# Fitting a helical minibinder to a nucleotidyltransferase surface

How can a binder cover exposed hydrophobic side chains without stranding the charges and backbone polar groups among them? That is the problem posed by this helix-and-loop surface on our target, a polymerase beta nucleotidyltransferase domain-containing protein from Gammaproteobacteria. Every structure and binding effect here is computed rather than measured.

Target sequence: MKEMIPERVKTIVKVISTEFNHRFQGKANLIWFGSWIKGNAYPQSDIDLAIEYNEELNSQDLTHFRNWLDDFPTLYRIDLVDMKSASDLLKQEIKRYGQRL

Starting binder, 92 residues: NNMLKQLDKMEAFLDTLEAKAKDNKEAKKKIEEFKKQVKKAKEEYKKIIEEEEDEEEKKKKLDELWDKVEDIMVSVLIFYLALMQYLRSQNQ

This is the structural model for those sequences.
């Protein structure tokens, strides 16, 4: 039995990932994780995203994306985690259950 | 309350889209329609907060408004995707 993610949540994530991919052009990956992906979200659950990158990013580009995301017009709370600064337990969860965007 | 803050952000977002649309009158007309929907949602929120005394009914109305507001925001986001894809294809 597979849980259905609401279309509006999928649309929000699509818009964010489209903007992310435009700004970073393959230098980083955006990963969707948390309750929506694990199937235990309630209707207003947070949207949890992680950024993964191997090479050092331009810090200004990351700051600009975070600012864009802070002004993003949605009632959902959106969390953006930098994989490099995440705890080992959180990294393991993201790698095990996360969905690359 | 978080809803008014997010609606204010949506107004600012729409102002940004209007600036990007420049001379595109069709896009600007759509953006003005969204601004009217946002303004109406803000008034509905204030009315519920100020006039509804029954806490259970207030919660029900706010939950219903939450869904309406998020549907408006998703419609704006769909429009944004289309506009930005068009603008990026022209930015050569």
């Amino acid at each position: 039995m597979k849980e259905m993610i609401p279309e509006r949540v999928k649309t929000i994530v699509k818009v964010i990932s489209t903007e992310f991919n435009h700004r970073f052009q393959g230098k980083a990956n955006l990963i969707w994780f948390g309750s929506w992906i694990k199937g235990n979200a309630y209707p207003q659950s947070d949207i949890d995203l992680a950024i993964e990158y191997n090479e050092e990013l331009n810090s200004q580009d990351l700051t600009h994306f975070r600012n864009w995301l802070d002004d993003f017009p949605t009632l959902y709370r959106i969390d953006l985690v930098d994989m490099k600064s995440a705890s080992d337990l959180l990294k393991q969860e993201i790698k095990r259950y996360g969905q690359r965007l | 309350n978080n809803m008014l803050k997010q609606l204010d952000k949506m107004e600012a977002f729409l102002d940004t889209l209007e600036a990007k649309a420049k001379d595109n009158k069709e896009a600007k007309k759509k953006i003005e329609e969204f601004k009217k929907q946002v303004k109406k949602a803000k008034e509905e929120y204030k009315k519920i907060i100020e006039e509804e005394e029954d806490e259970e009914e207030k919660k029900k109305k706010l939950d219903e408004l939450w869904d309406k507001v998020e549907d408006i925001m998703v419609s704006v986001l769909i429009f944004y995707l289309a506009l930005m894809q068009y603008l990026r294809s022209q930015n050569q």

The binder meets the target through helices 1 and 3. Each mutant is built on the running best, initially this starting design.

## 1. Binder positions 9 and 88

Is binding impaired by Lys9 to Tyr with Arg88 to Asn?

Result: Yes, it is predicted to be impaired. In helix 1, Lys9 hydrogen-bonds to the backbone of target Asp70, whereas Tyr rests against target Asp71 and Pro73. In helix 3, Asn loses Arg88's salt bridge to target Glu19 and only grazes target His22. Either polar loss could be responsible.

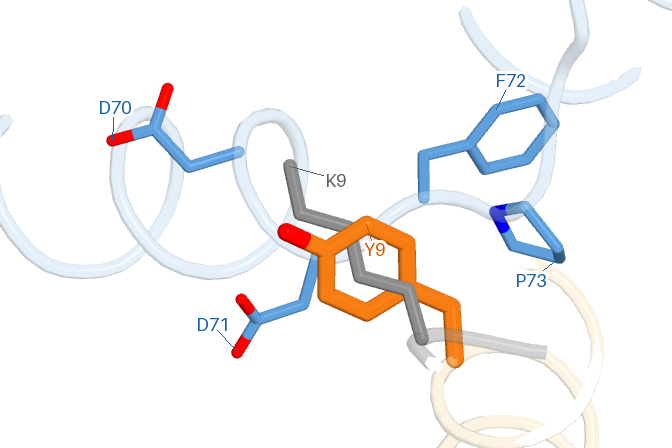
Lys9 to Tyr near target Asp70, Asp71 and Pro73, with the old side chain gray, the new one orange and target residues blue. Each close-up shows one of several predicted models, with close polar atoms joined by dashes; the description keeps to bonds found in a majority of the models.

## 2. Binder positions 78 and 81

Should Ile78 to Leu with Leu81 to Tyr be considered a downgrade?

Result: No, it is modelled as a lateral move. These helix 3 positions keep their partners: target Thr11 for position 78, and target Val15 and Thr18 for position 81. This patch seems to tolerate different shapes. The starting design stays.

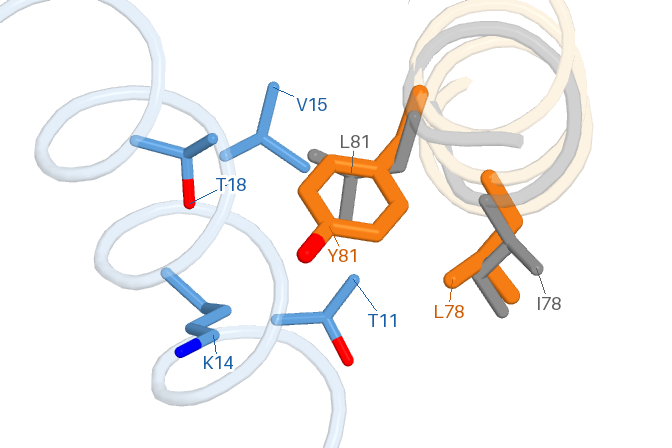
Ile78 to Leu and Leu81 to Tyr beside target Thr11, Val15 and Thr18.

## 3. Binder positions 73 and 88

With Met73 to Arg and Arg88 to Tyr, does binding drop?

Result: Yes, predicted binding drops sharply. Met73, in helix 3, lies against target Thr74 and Leu75. Arg hydrogen-bonds to the backbone of target Pro73 but leaves Leu75, and its charge may suit this hydrophobic spot poorly. Tyr88 touches target His22 but cannot replace the salt bridge.

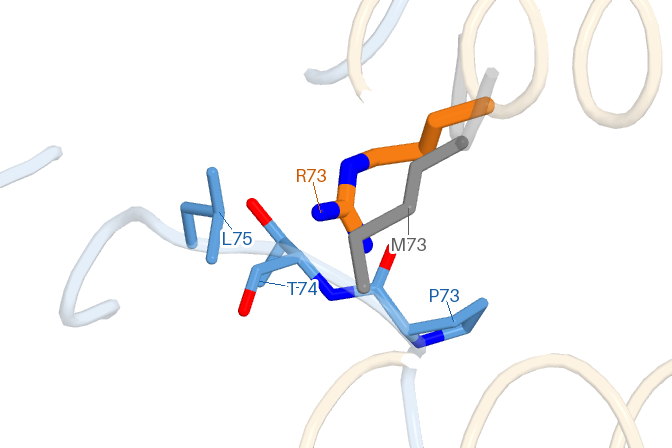
Met73 to Arg beside target Pro73, Thr74 and Leu75.

## 4. Binder positions 6 and 41

How does the mutant with Gln6 to Arg and Ala41 to Gly compare with the running best?

Result: It is predicted to bind more tightly. In helix 1, Arg keeps Gln6's contact with target Leu75 and adds hydrogen bonds to the backbone of target Asp70, Phe72 and Thr74. Position 41, in helix 2, has no lasting target contact either way, so Arg is the likelier cause, though untested alone. Both mutations carry forward.

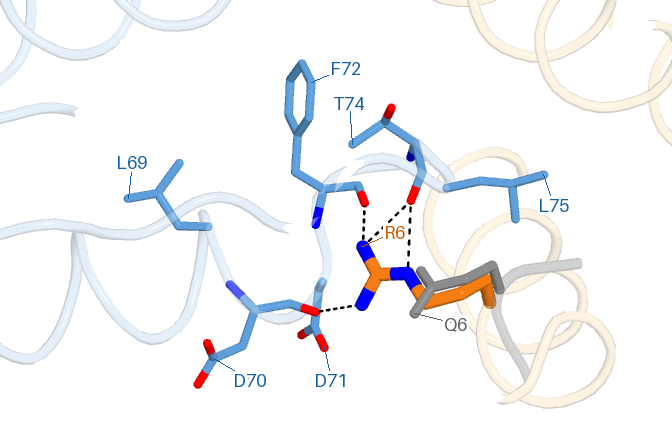
Gln6 to Arg among target Asp70, Phe72, Thr74 and Leu75.

## 5. Binder positions 67 and 88

Would the binder bind better or worse after Asp67 to Arg and Arg88 to Asn?

Result: Worse, by prediction. Asp67, in helix 3, forms a salt bridge with target Arg8, while Arg finds no stable partner, perhaps repelled by the like charge. Asn88 gives up the bridge to target Glu19, and the binder shifts on the target.

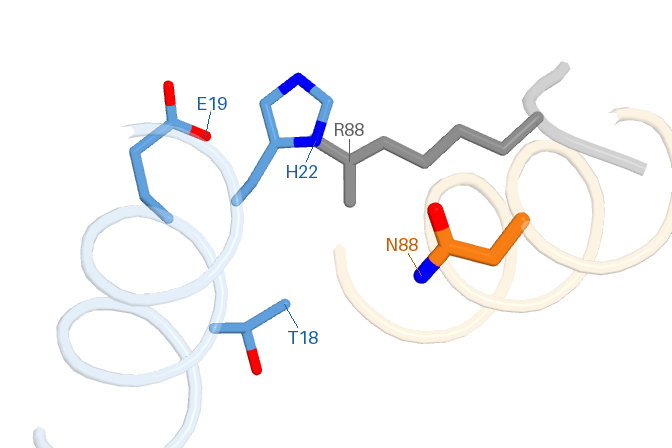
Arg88 to Asn near target Thr18, Glu19 and His22.

## 6. Binder positions 66 and 70

Do Trp66 to Thr and Glu70 to Asp impair binding?

Result: Yes, the model expects impairment. Trp66 covers target Gln44, Leu75 and Tyr76, and Thr loses them all. Binder Glu70 hydrogen-bonds to target Thr74 and the Leu75 backbone, whereas Asp, one carbon shorter, merely brushes target Arg8. Both helix 3 replacements appear too short.

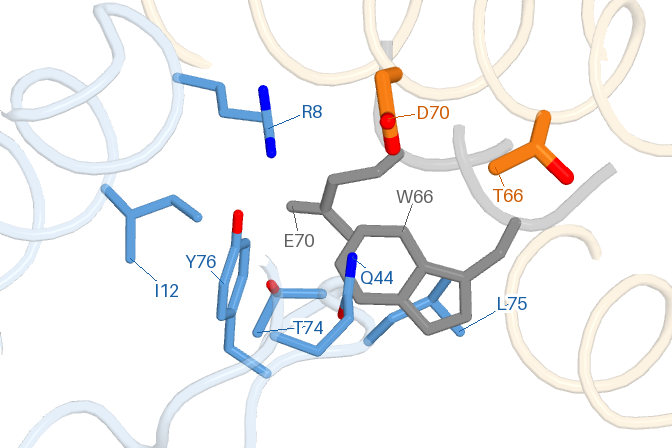
Trp66 to Thr and Glu70 to Asp facing target Arg8, Gln44, Thr74, Leu75 and Tyr76.

## 7. Binder positions 10 and 66

Is the mutant with Met10 to Glu and Trp66 to Phe a downgrade?

Result: No, it is a predicted upgrade, and both mutations carry forward. In helix 1, Glu keeps Met10's contact with target Pro73 and adds target Leu75. Phe retains Trp66's partners, so a smaller ring seems sufficient. Binder Leu7 now reaches target Leu75, and binder Asp63 hydrogen-bonds to target Gln44. Binder Arg6 loses its hydrogen bonds to the target backbone, suggesting they are dispensable. Neither mutation can claim the gain alone.

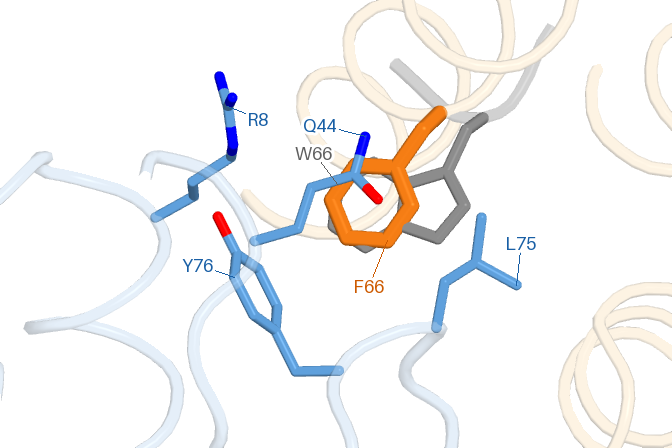
Trp66 to Phe beside target Gln44, Leu75 and Tyr76.

## 8. Binder positions 2 and 13

Does binding drop with Asn2 to Tyr and Phe13 to His?

Result: Yes, the computed drop is large. Asn2, in the N-terminal loop, has no regular partner. Tyr reaches target Leu75 and Arg77 and hydrogen-bonds to the Leu75 backbone. In helix 1, His loses Phe13's contact with target Pro73, and binder Leu7 and Glu10 lose their packing too.

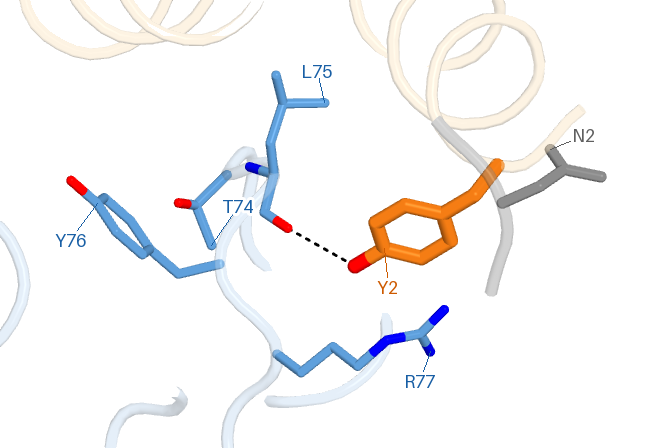
Asn2 to Tyr near target Leu75 and Arg77.

## 9. Binder positions 2 and 73

How do Asn2 to Tyr and Met73 to Ile change binding?

Result: The mutant is expected to bind far more weakly. Tyr2 hydrogen-bonds to the backbone of target Thr74 and Leu75, while binder Leu7 and Glu10 again disengage. In the running best, Met73 touches target Pro73, and Ile does likewise, so that mutation shows no obvious defect.

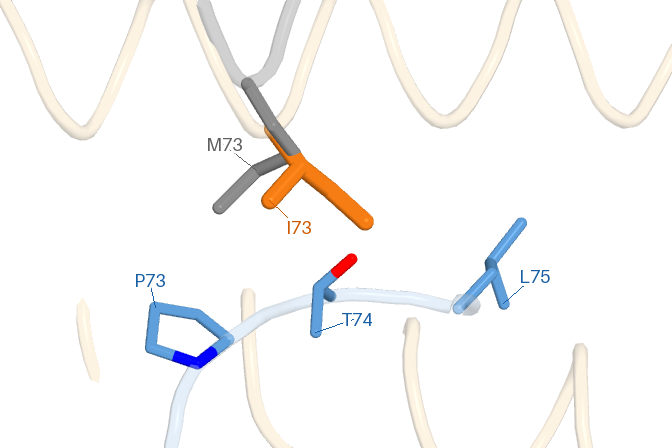
Met73 to Ile beside target Pro73, Thr74 and Leu75.

## 10. Binder positions 2 and 40

Is binding better or worse after Asn2 to Tyr and Lys40 to Ala?

Result: Much worse, in the prediction. Position 40, in helix 2, has no persistent target contact as Lys or Ala. Tyr2 again engages target Leu75 as binder Leu7 and Glu10 let go. Three different pairings now implicate Tyr2, whose new contacts may displace more useful ones.

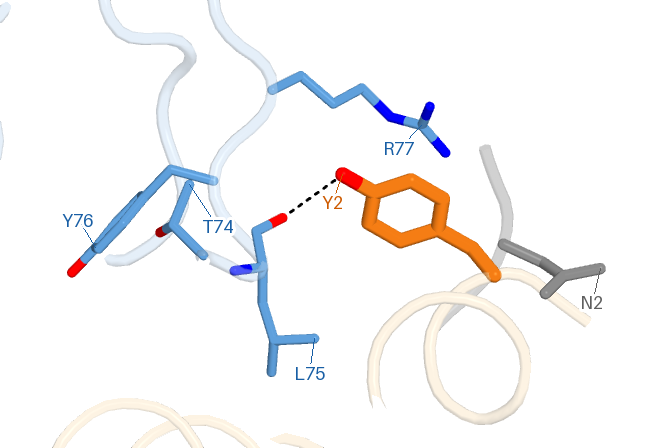
Asn2 to Tyr near target Leu75, Tyr76 and Arg77.

## 11. Binder positions 13 and 73

Is binding impaired by Phe13 to His with Met73 to Ile?

Result: Yes, modelled binding is impaired. Ile73 keeps contact with target Pro73, but His13 does not. Proline rings often stack against aromatic faces, and the smaller, more polar His may be a poorer partner than Phe.

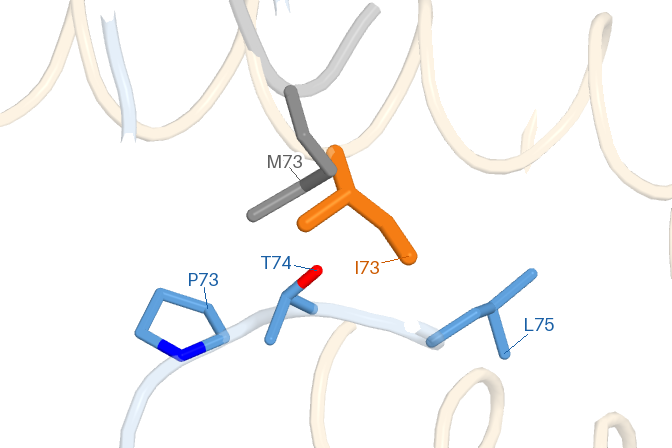
Met73 to Ile facing target Pro73, Thr74 and Leu75.

## 12. Binder positions 13 and 30

Should Phe13 to His with Lys30 to Gln count as a downgrade?

Result: Yes, a predicted downgrade. Position 30, in helix 2, has no settled target contact before or after, which points to His13 losing target Pro73. Binder Arg6 regains its hydrogen bonds to the target backbone without rescuing the mutant.

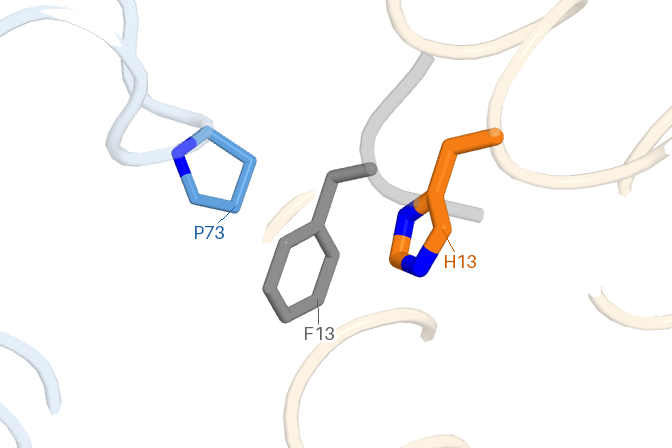
Phe13 to His near target Pro73.

## 13. Binder positions 9 and 70

With Lys9 to Met and Glu70 to Gln, does binding drop?

Result: Yes, expected binding falls steeply. Met touches target Asp71 but loses Lys9's hydrogen bond to the target backbone. Gln preserves Glu70's hydrogen bonds to target Thr74 and Leu75. These contacts hardly explain so large a fall. Charge may matter, since both mutations remove one, near target Asp71 and Arg8 respectively.

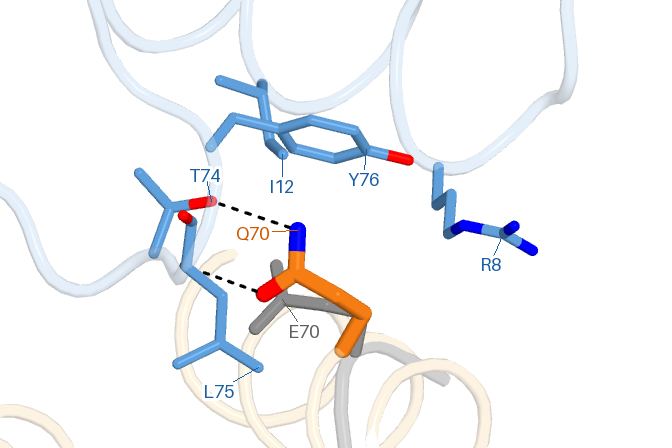
Glu70 to Gln among target Arg8, Thr74, Leu75 and Tyr76.

## 14. Binder positions 77 and 88

How does the mutant with Leu77 to Tyr and Arg88 to Leu compare?

Result: It is modelled to bind more weakly. Leu77, in helix 3, nestles among target Thr11, Ile12, Val15 and Phe72. Tyr gains target Pro73 but leaves Thr11 and Ile12, perhaps because a flat ring fits less well. Leu88 loses both target Glu19 and His22.

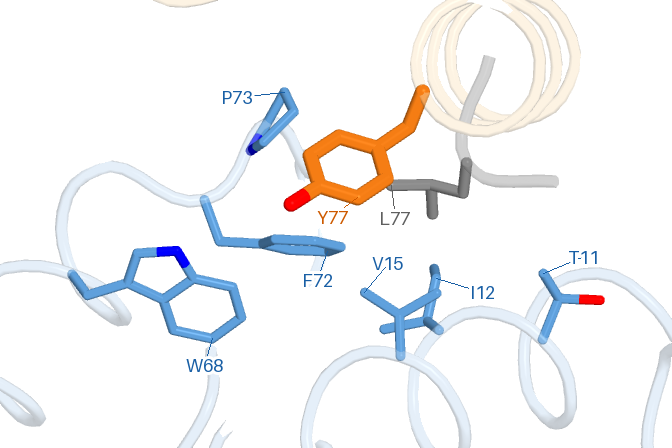
Leu77 to Tyr among target Thr11, Ile12, Val15, Phe72 and Pro73.

## 15. Binder positions 13 and 73

Would binding be better or worse after Phe13 to Gly and Met73 to Gln?

Result: Far worse, as computed. Gly has no side chain to cover target Pro73 and may loosen helix 1. Gln73 keeps Met's contact with that proline and adds a hydrogen bond to its backbone, which, as with Arg earlier, brings no net benefit to the pair.

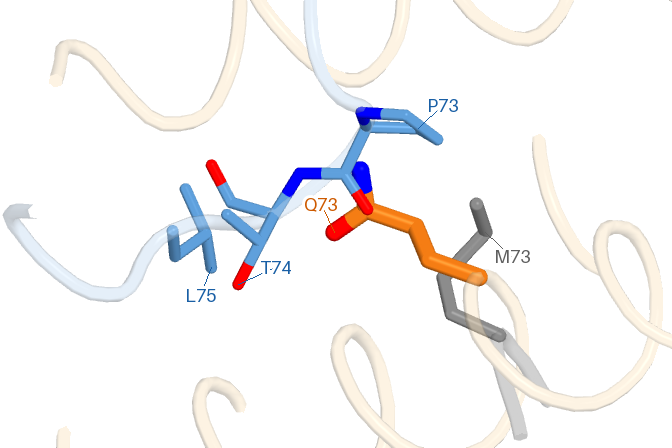
Met73 to Gln beside target Pro73, Thr74 and Leu75.

## 16. Binder positions 6 and 88

Do Arg6 to Tyr and Arg88 to Asn impair binding?

Result: Yes, the predicted impairment is severe. Tyr6 lies against target Pro73, Thr74 and Leu75, ending Arg6's like-charge encounter with target Arg77. But Asn88 loses target Glu19 and His22, the binder shifts, and its Met3 and Leu7 leave target Leu75. The two mutations' effects cannot be separated.

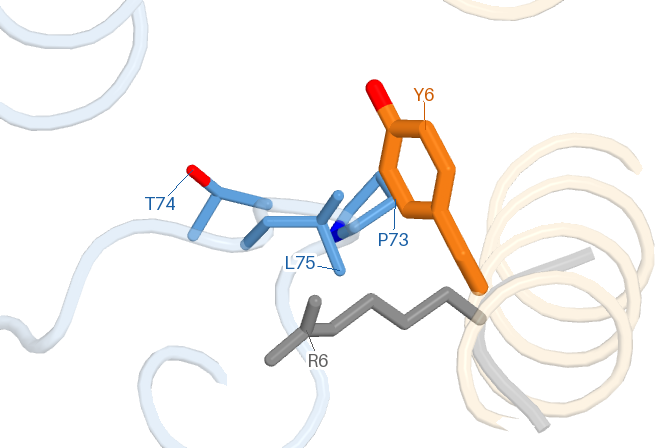
Arg6 to Tyr near target Pro73, Thr74 and Leu75, with the old binder overlaid on the new pose.

## What this target wants

The overall best is mutant 7, carrying Gln6 to Arg, Met10 to Glu, Ala41 to Gly and Trp66 to Phe. It is predicted to bind far better than the start, with a confidently modelled interface.

Final binder: NNMLKRLDKEEAFLDTLEAKAKDNKEAKKKIEEFKKQVKKGKEEYKKIIEEEEDEEEKKKKLDELFDKVEDIMVSVLIFYLALMQYLRSQNQ

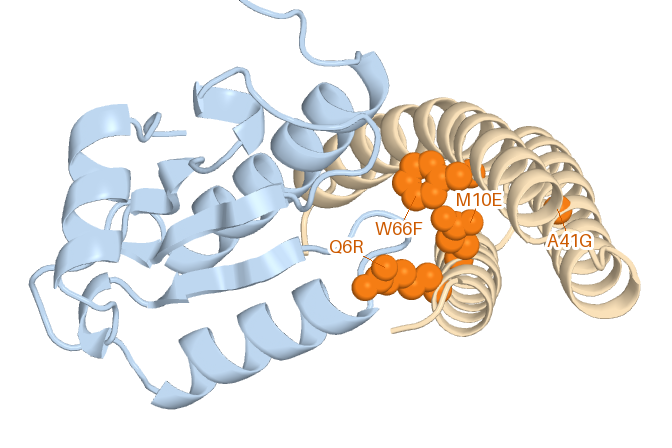
The final complex, with the target pale blue, the binder pale orange and side chains that differ from the start as orange spheres.

The predictions favor enclosing the target's Pro73 to Tyr76 loop. Binder Met3, Arg6, Leu7, Glu10, Phe66 and Val69 surround target Leu75, while binder Phe13 and Met73 cover target Pro73. They favor aromatic rings at binder positions 13 and 66, and Leu at 77 against the target helix. Positions 78 and 81 accept other bulky residues.

Around this core, they favor charged side chains with enough reach: binder Glu70 for target Thr74 and the Leu75 backbone, binder Asp67 and Asp71 for target Arg8, binder Lys9 for the target Asp70 backbone, and binder Arg88 for target Glu19.

They disfavor Tyr at binder position 2, His or Gly at 13, Arg or Gln at 73, shortening 66 and 70 to Thr and Asp, and breaking the salt bridges. Because every mutation comes paired, these preferences are inferences, firmest where they recur with different partners.